User: The target is the type IV pilus assembly protein PilP from Rhodobacterales.
Target sequence: MAESQTPKNVADTATIRAEIDLRRLSLLGVMGTEENPSALLRLPSGETAKVEPGTQVGRQVVAAIDDRGLALADHTGRTTWIQMPETRRGS
Starting nanobody, numbered sequentially: QVQLQESGGGLVQPGGSLRLSCTASESIYRFYLIGWYRQISGKERELVARILGSSKWIDYSDSVKGRFTITRDNTKNTVYLQMNSLKRGDTAVYYCNAIQPGRGSPGTIWGQGTQVTVSS

All structures and outcomes here come from computer prediction, with no binding measurements behind them.

The first step changes the binder's Arg50 to Leu and Gly104 to Arg. Is that a predicted improvement or regression?

Reply: A large regression, so the starting design remains the reference. Arg50 in CDR2 hydrogen-bonds to the backbone of target Asp74, and the Gly104 backbone in CDR3 to target Trp81. The variant has no reliable placement. Leucine cannot make arginine's bond, but either edit could be responsible.

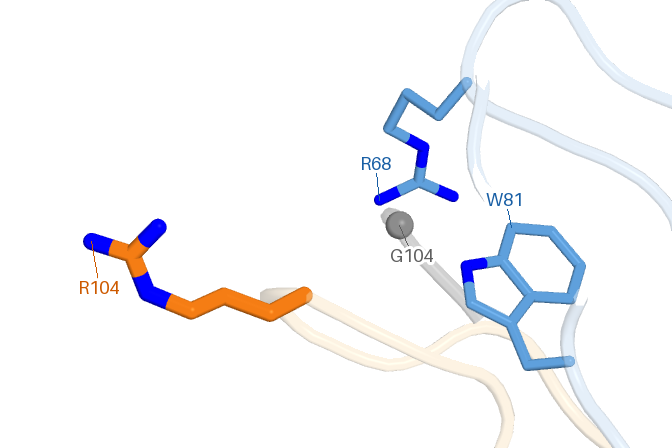
Gly104 to Arg beside target Arg68 and Trp81, with old side chains gray, new ones orange and target residues blue. In every panel, a dashed line is a polar contact in that particular model; the text goes by what most predictions agree on, which may be fewer bonds.

User: Is the variant combining Tyr32 to Leu with Leu33 to Asp predicted to bind less well than the reference?

Reply: Yes, it is predicted to bind less well. In the reference, both CDR1 residues rest against target Ala63, and Tyr32 also covers target Ala64. The variant's position is uncertain. Removing a ring and bringing a charge to this nonpolar patch could each hurt.

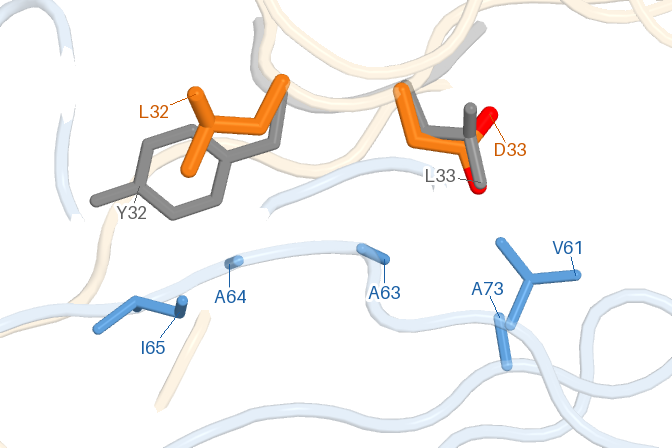
Tyr32 to Leu and Leu33 to Asp near target Val61, Ala63 and Ala64.

User: Does Tyr32 to Leu alone enhance predicted affinity?

Reply: No, predicted affinity is diminished, again without a dependable pose. This edit is therefore unfavorable even without Asp33. A flat ring may cover the target's two alanines better than branched leucine does.

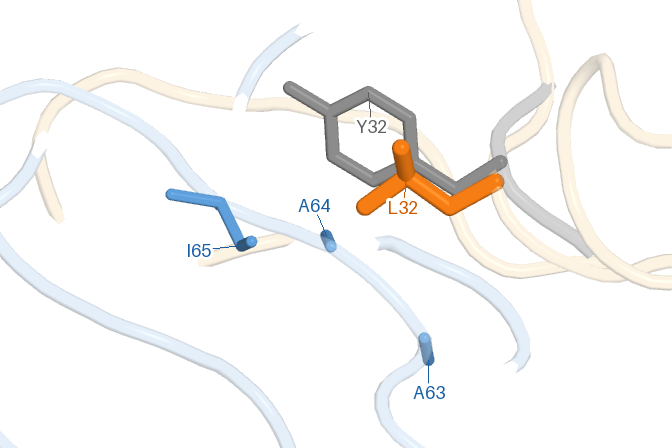
Tyr32 to Leu near target Ala63 and Ala64, with the designs superimposed.

User: How should Ile99 to Arg rank against the reference in predicted binding?

Reply: Far below it. Ile99 in CDR3 only grazes target Ala63, Ala73 and Thr79, yet with arginine the model finds no convincing arrangement. That small, uncharged surface probably accommodates a long, charged side chain poorly.

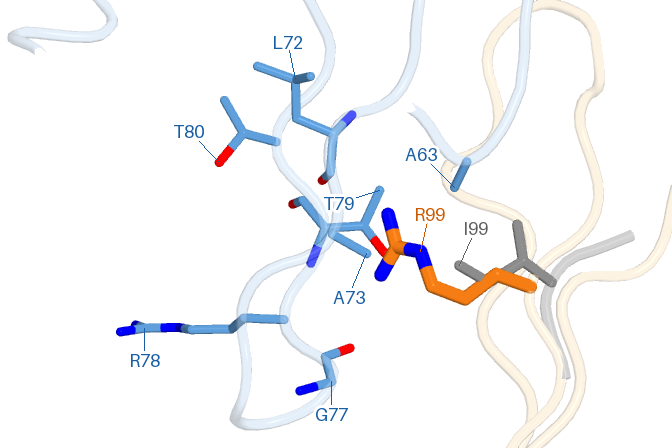
Ile99 to Arg near target Ala63, Ala73 and Thr79, with the designs superimposed.

User: Choose one predicted label for Leu52 to His, Gly102 to His and Arg103 to Asp together: beneficial, detrimental or neutral.

Reply: Detrimental. In the reference, Leu52 in CDR2 lies against target Pro53 and Gly54, Gly102 brushes target Asp66, and Arg103 has no lasting contact. The variant cannot be placed confidently. Disturbed packing at binder position 52 is plausible, but the three effects are inseparable.

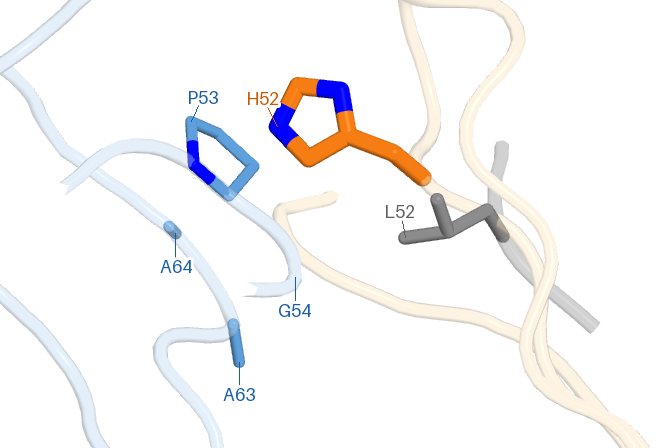
Leu52 to His beside target Pro53 and Gly54.

User: Do Tyr32 to Leu, Ile99 to Val and Gly104 to Tyr improve the modelled fit?

Reply: No, predicted binding worsens greatly, and no clear pose emerges. Leu32 is already unfavorable alone. Valine may withdraw from the target surface that Ile99 skims, and tyrosine may disturb the loop's backbone bond to target Trp81.

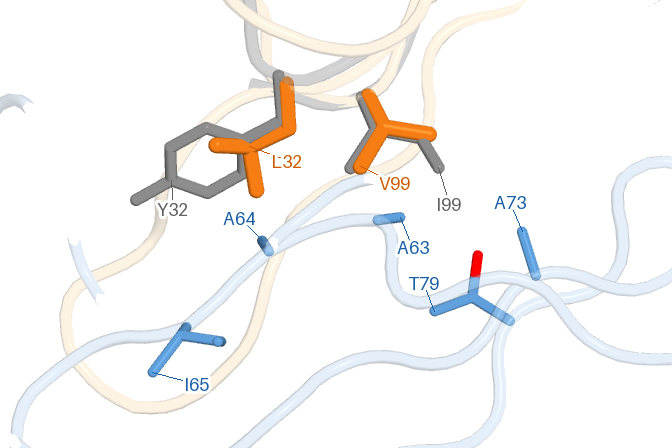
Tyr32 to Leu and Ile99 to Val near target Ala63, Ala64 and Thr79, with the designs superimposed.

User: Is Tyr32 to Phe with Arg50 to Lys a predicted improvement or regression?

Reply: A large regression, leaving the pose unresolved. Phenylalanine keeps the ring over the target's alanines but drops the hydroxyl. Lysine keeps the charge but lacks arginine's broad hydrogen-bonding tip, which may matter at the backbone of target Asp74. Neither edit is isolated.

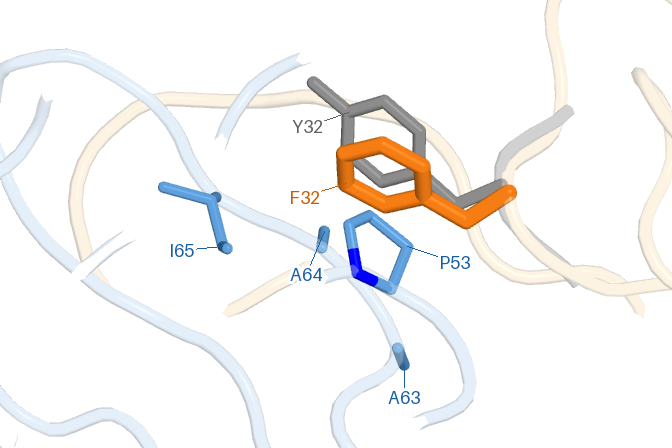
Tyr32 to Phe near target Ala63 and Ala64, with the designs superimposed.

User: Is the Arg103 to Tyr variant expected to bind less well than the reference?

Reply: No, comparable binding is predicted, and the reference stays. Neither side chain holds a contact from this CDR3 position. The pose shifts, bringing Tyr32 against target Asp66 and Trp81, while Pro106 leaves target Ala71 and Trp110 leaves target Gly77. These changes seem to offset each other.

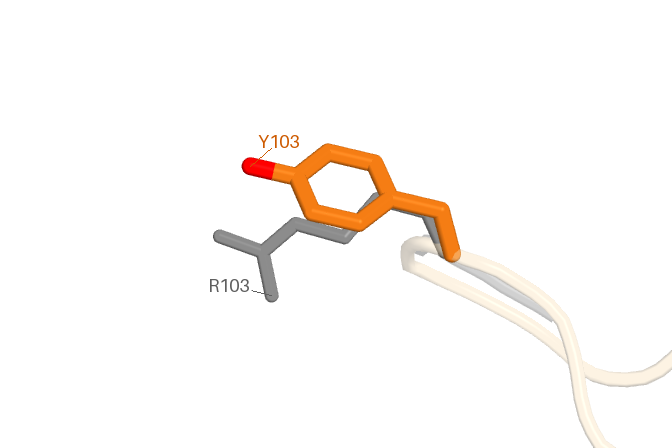
Arg103 to Tyr, with the designs superimposed and no target residue close enough to draw.

User: Does Ile99 to Phe enhance predicted affinity?

Reply: No, it is predicted to be comparable, so Ile99 stays. Phenylalanine replaces isoleucine's light touches with packing against target Ala71, Thr79 and Trp81. However, Leu47 stops packing against target His75, and Pro106 loses target Ala71. Nonpolar bulk appears tolerated here, without a net gain.

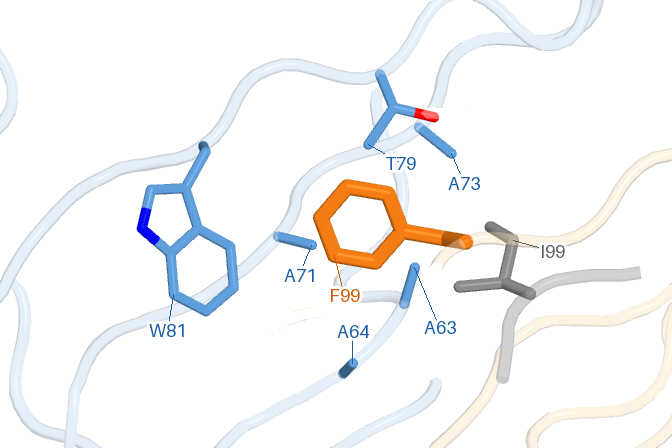
Ile99 to Phe among target Ala71, Thr79 and Trp81.

User: How should Arg50 to Ser, Ile99 to Leu and Ser105 to Asn together rank in predicted binding?

Reply: Far below the reference, with no trustworthy pose. Serine is probably too short to replace Arg50's bond to target Asp74. The other edits alter Ile99's light contacts and Ser105's packing against target Trp81, so Arg50 is only the leading suspect.

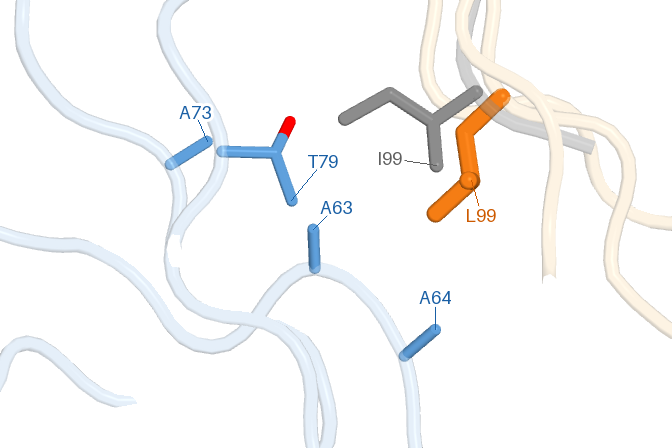
Ile99 to Leu near target Ala63, Ala73 and Thr79, with the designs superimposed.

User: Are Tyr32 to His, Arg103 to Tyr and Ser105 to Gly together predicted to be beneficial, detrimental or neutral?

Reply: Neutral, and none is kept. His32 holds target Ala64 but loses target Ala63. Tyr103 now meets target Arg68, while Gly105 only skims target Trp81, where serine packs. Histidine's tolerance is consistent with a flat ring suiting position 32.

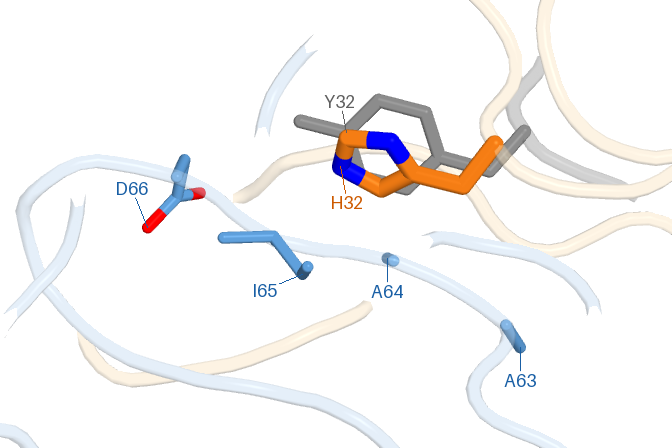
Tyr32 to His beside target Ala63 and Ala64.

User: Do Tyr32 to His and Ser55 to Arg improve the modelled fit?

Reply: Yes, predicted binding improves, and this becomes the reference. Ser55 in CDR2 has no stable partner, whereas Arg55 forms a salt bridge with target Glu52. His32 sits against target Pro37 and Ala64. Ile99 and Pro101 gain packing against target Ala63 and Ala64 respectively, while Pro106 loses target Ala71. The charge pair is a likely contributor, though it is not tested alone.

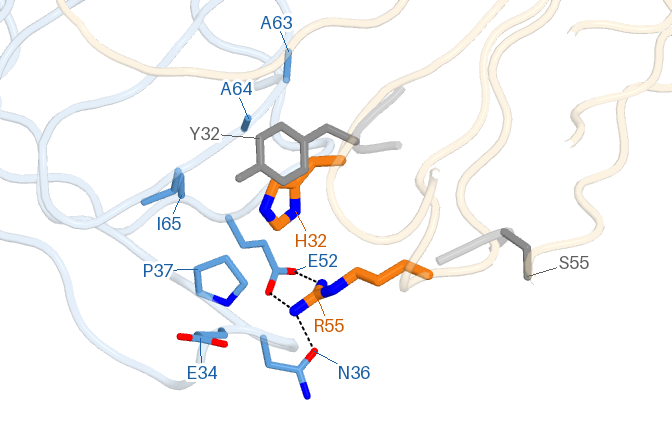
Tyr32 to His and Ser55 to Arg with target Pro37, Glu52 and Ala64.

User: Is Arg55 to Asn with Pro101 to Glu a predicted improvement or regression?

Reply: A regression. Asn55 gives up the salt bridge to target Glu52. Pro101 in CDR3 nestles against target Ala64, Asp66 and Trp81, whereas Glu101 ends up near the like charge of target Glu34. Lost attraction and added repulsion could both contribute.

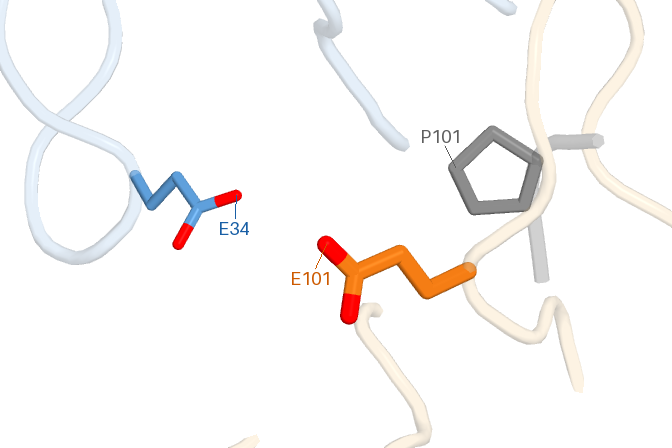
Pro101 to Glu near target Glu34, with the designs superimposed.

User: Is the Lys56 to Pro variant predicted to bind less well than the reference?

Reply: No, it is predicted to bind better, and Pro56 joins the reference. Neither residue keeps a contact with the target. Elsewhere, Glu44 settles against target Thr76, and Pro101 loses target Ala64. The contacts do not really explain the gain, though proline might stiffen CDR2 in a useful shape.

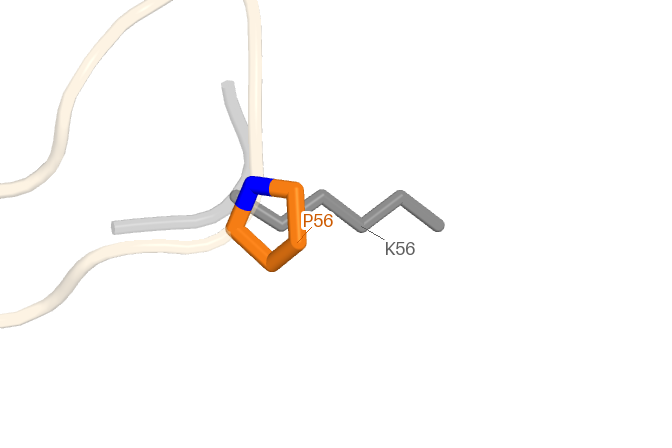
Lys56 to Pro, with no target residue close enough to draw.

User: Do Arg50 to Pro and Arg55 to Tyr enhance predicted affinity?

Reply: No, predicted affinity is greatly diminished, and the binder's placement becomes uncertain. Proline cannot donate Arg50's hydrogen bond to target Asp74. Tyrosine cannot form Arg55's salt bridge with target Glu52, and its bond to the backbone of target Pro53 is also at risk. Either loss could matter.

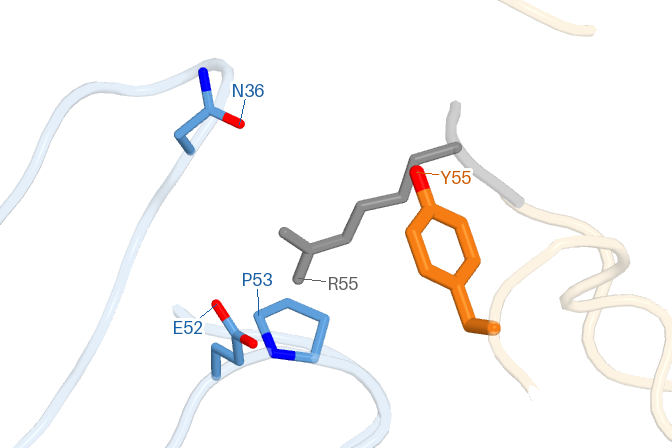
Arg55 to Tyr near target Glu52 and Pro53, with the designs superimposed.

User: How should Leu33 to Glu rank in predicted binding?

Reply: Far below the reference, with no credible pose. Leu33 lies against target Ala63, whose methyl group offers a carboxylate nothing to pair with. The cost of burying a charge would explain this result and also fits the earlier variant containing Asp33.

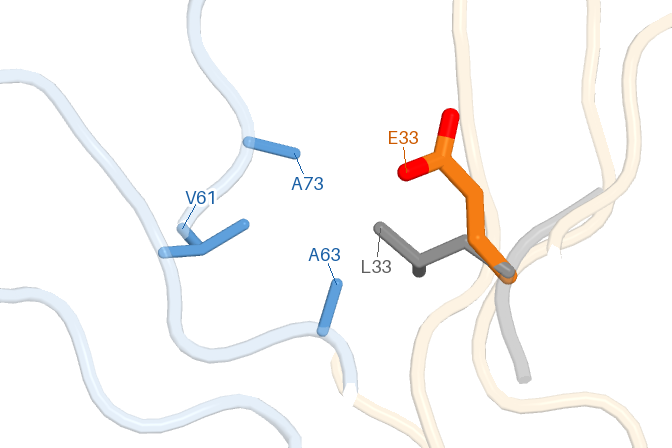
Leu33 to Glu near target Val61, Ala63 and Ala73.

User: Are Leu52 to Tyr and Ser105 to Thr together predicted to be beneficial, detrimental or neutral?

Reply: Detrimental. Tyr52 rests against target Pro53 just as leucine does, so the larger ring adds no partner. Thr105 loses serine's contact with target Trp81, perhaps because its branched side chain fits the loop poorly. The cost cannot be assigned to either edit alone.

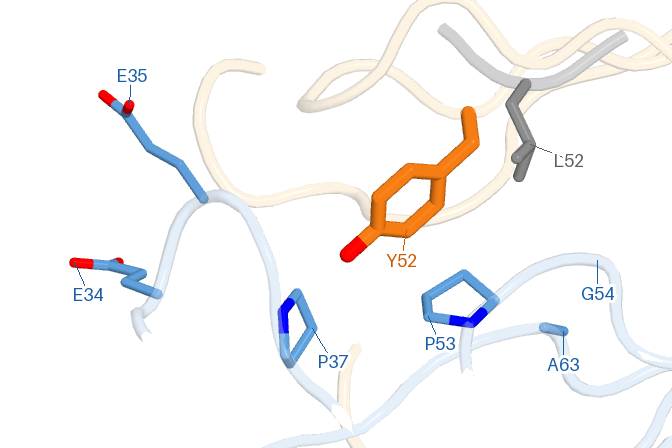
Leu52 to Tyr beside target Pro53 and Gly54.

User: Do Pro101 to Leu, Gly102 to Asn and Ser105 to Gly improve the modelled fit?

Reply: Yes, predicted binding improves, and all three enter the reference. Pro101 has no steady contact by this stage, while Leu101 packs against target Ala64, Asp66 and Trp81. Gly102 only brushes target Asp66, whereas Asn102 and its neighbor Arg103 make backbone hydrogen bonds to target Arg68. Gly105 trades serine's packing for light touches on target Arg68 and Trp81. CDR3 seems better seated through the combination.

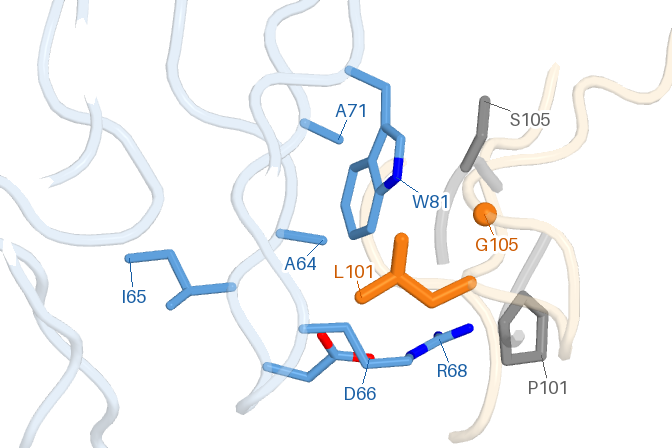
Pro101 to Leu and Ser105 to Gly near target Ala64, Asp66, Arg68 and Trp81, with the designs superimposed.

User: Is Gly53 to Arg with Pro106 to Ala a predicted improvement or regression?

Reply: An improvement, and both are kept. Gly53 in CDR2 has no regular partner, while Arg53 just reaches target Glu34. Ala106 only grazes target Ala71, Thr79 and Trp81, where proline packs against the first and last. Thr108 gains a hydrogen bond to target Thr79, and Arg50 loses packing against target Val61. Charge attraction or a relaxed CDR3 may help, but the contacts leave the cause unclear.

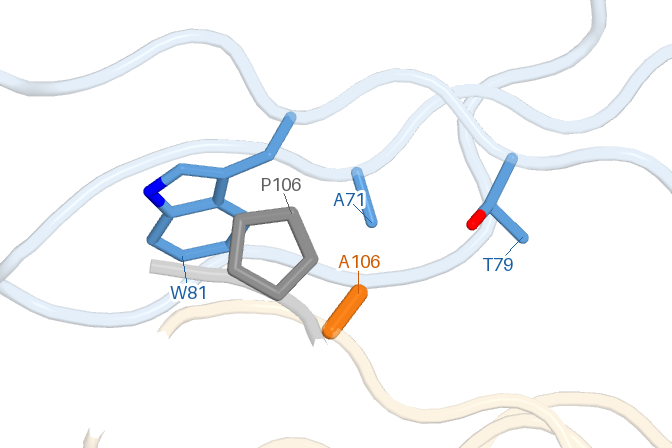
Pro106 to Ala beside target Ala71, Thr79 and Trp81.

User: Which design comes out best overall?

Reply: This last one, which has a confidently modelled interface and is predicted to bind far better than the start. It carries Tyr32 to His, Gly53 to Arg, Ser55 to Arg, Lys56 to Pro, Pro101 to Leu, Gly102 to Asn, Ser105 to Gly and Pro106 to Ala.

Its sequence is: QVQLQESGGGLVQPGGSLRLSCTASESIYRFHLIGWYRQISGKERELVARILRSRPWIDYSDSVKGRFTITRDNTKNTVYLQMNSLKRGDTAVYYCNAIQLNRGGAGTIWGQGTQVTVSS

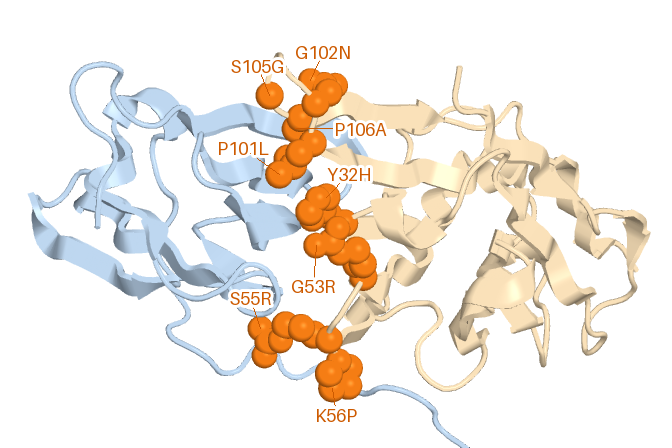
The final complex, with the target pale blue, the binder pale orange and side chains that differ from the start as orange spheres.

User: What does this target want from a binder?

Reply: The predictions favor uncharged packing around target Ala63 and Ala64, with histidine or tyrosine at binder position 32, leucine at 33 and a nonpolar residue such as isoleucine at 99. Leu101 extends this packing to target Trp81, while Leu52 and Trp57 cover target Pro53, Gly54 and Val61.

They also favor Arg50 bonding to the backbone of target Asp74 and Arg55 pairing with target Glu52. Every variant replacing Arg50 fares far worse, although each includes other edits. The framework's Tyr37, Arg45, Leu47 and Trp110 hold target His75 through Gly77, though they are never varied.

In the loops, the predictions favor Pro56 and, as parts of combinations, Arg53 and small residues at 105 and 106. The favored CDR3 bonds to target Arg68 through the backbone at 102 and 103, and to target Thr79 through Thr108.

The clearest things to avoid are leucine at binder position 32, an acid at 33 and arginine at 99. With less certainty, the predictions also discourage an acid at 101 and histidine or tyrosine in place of Leu52.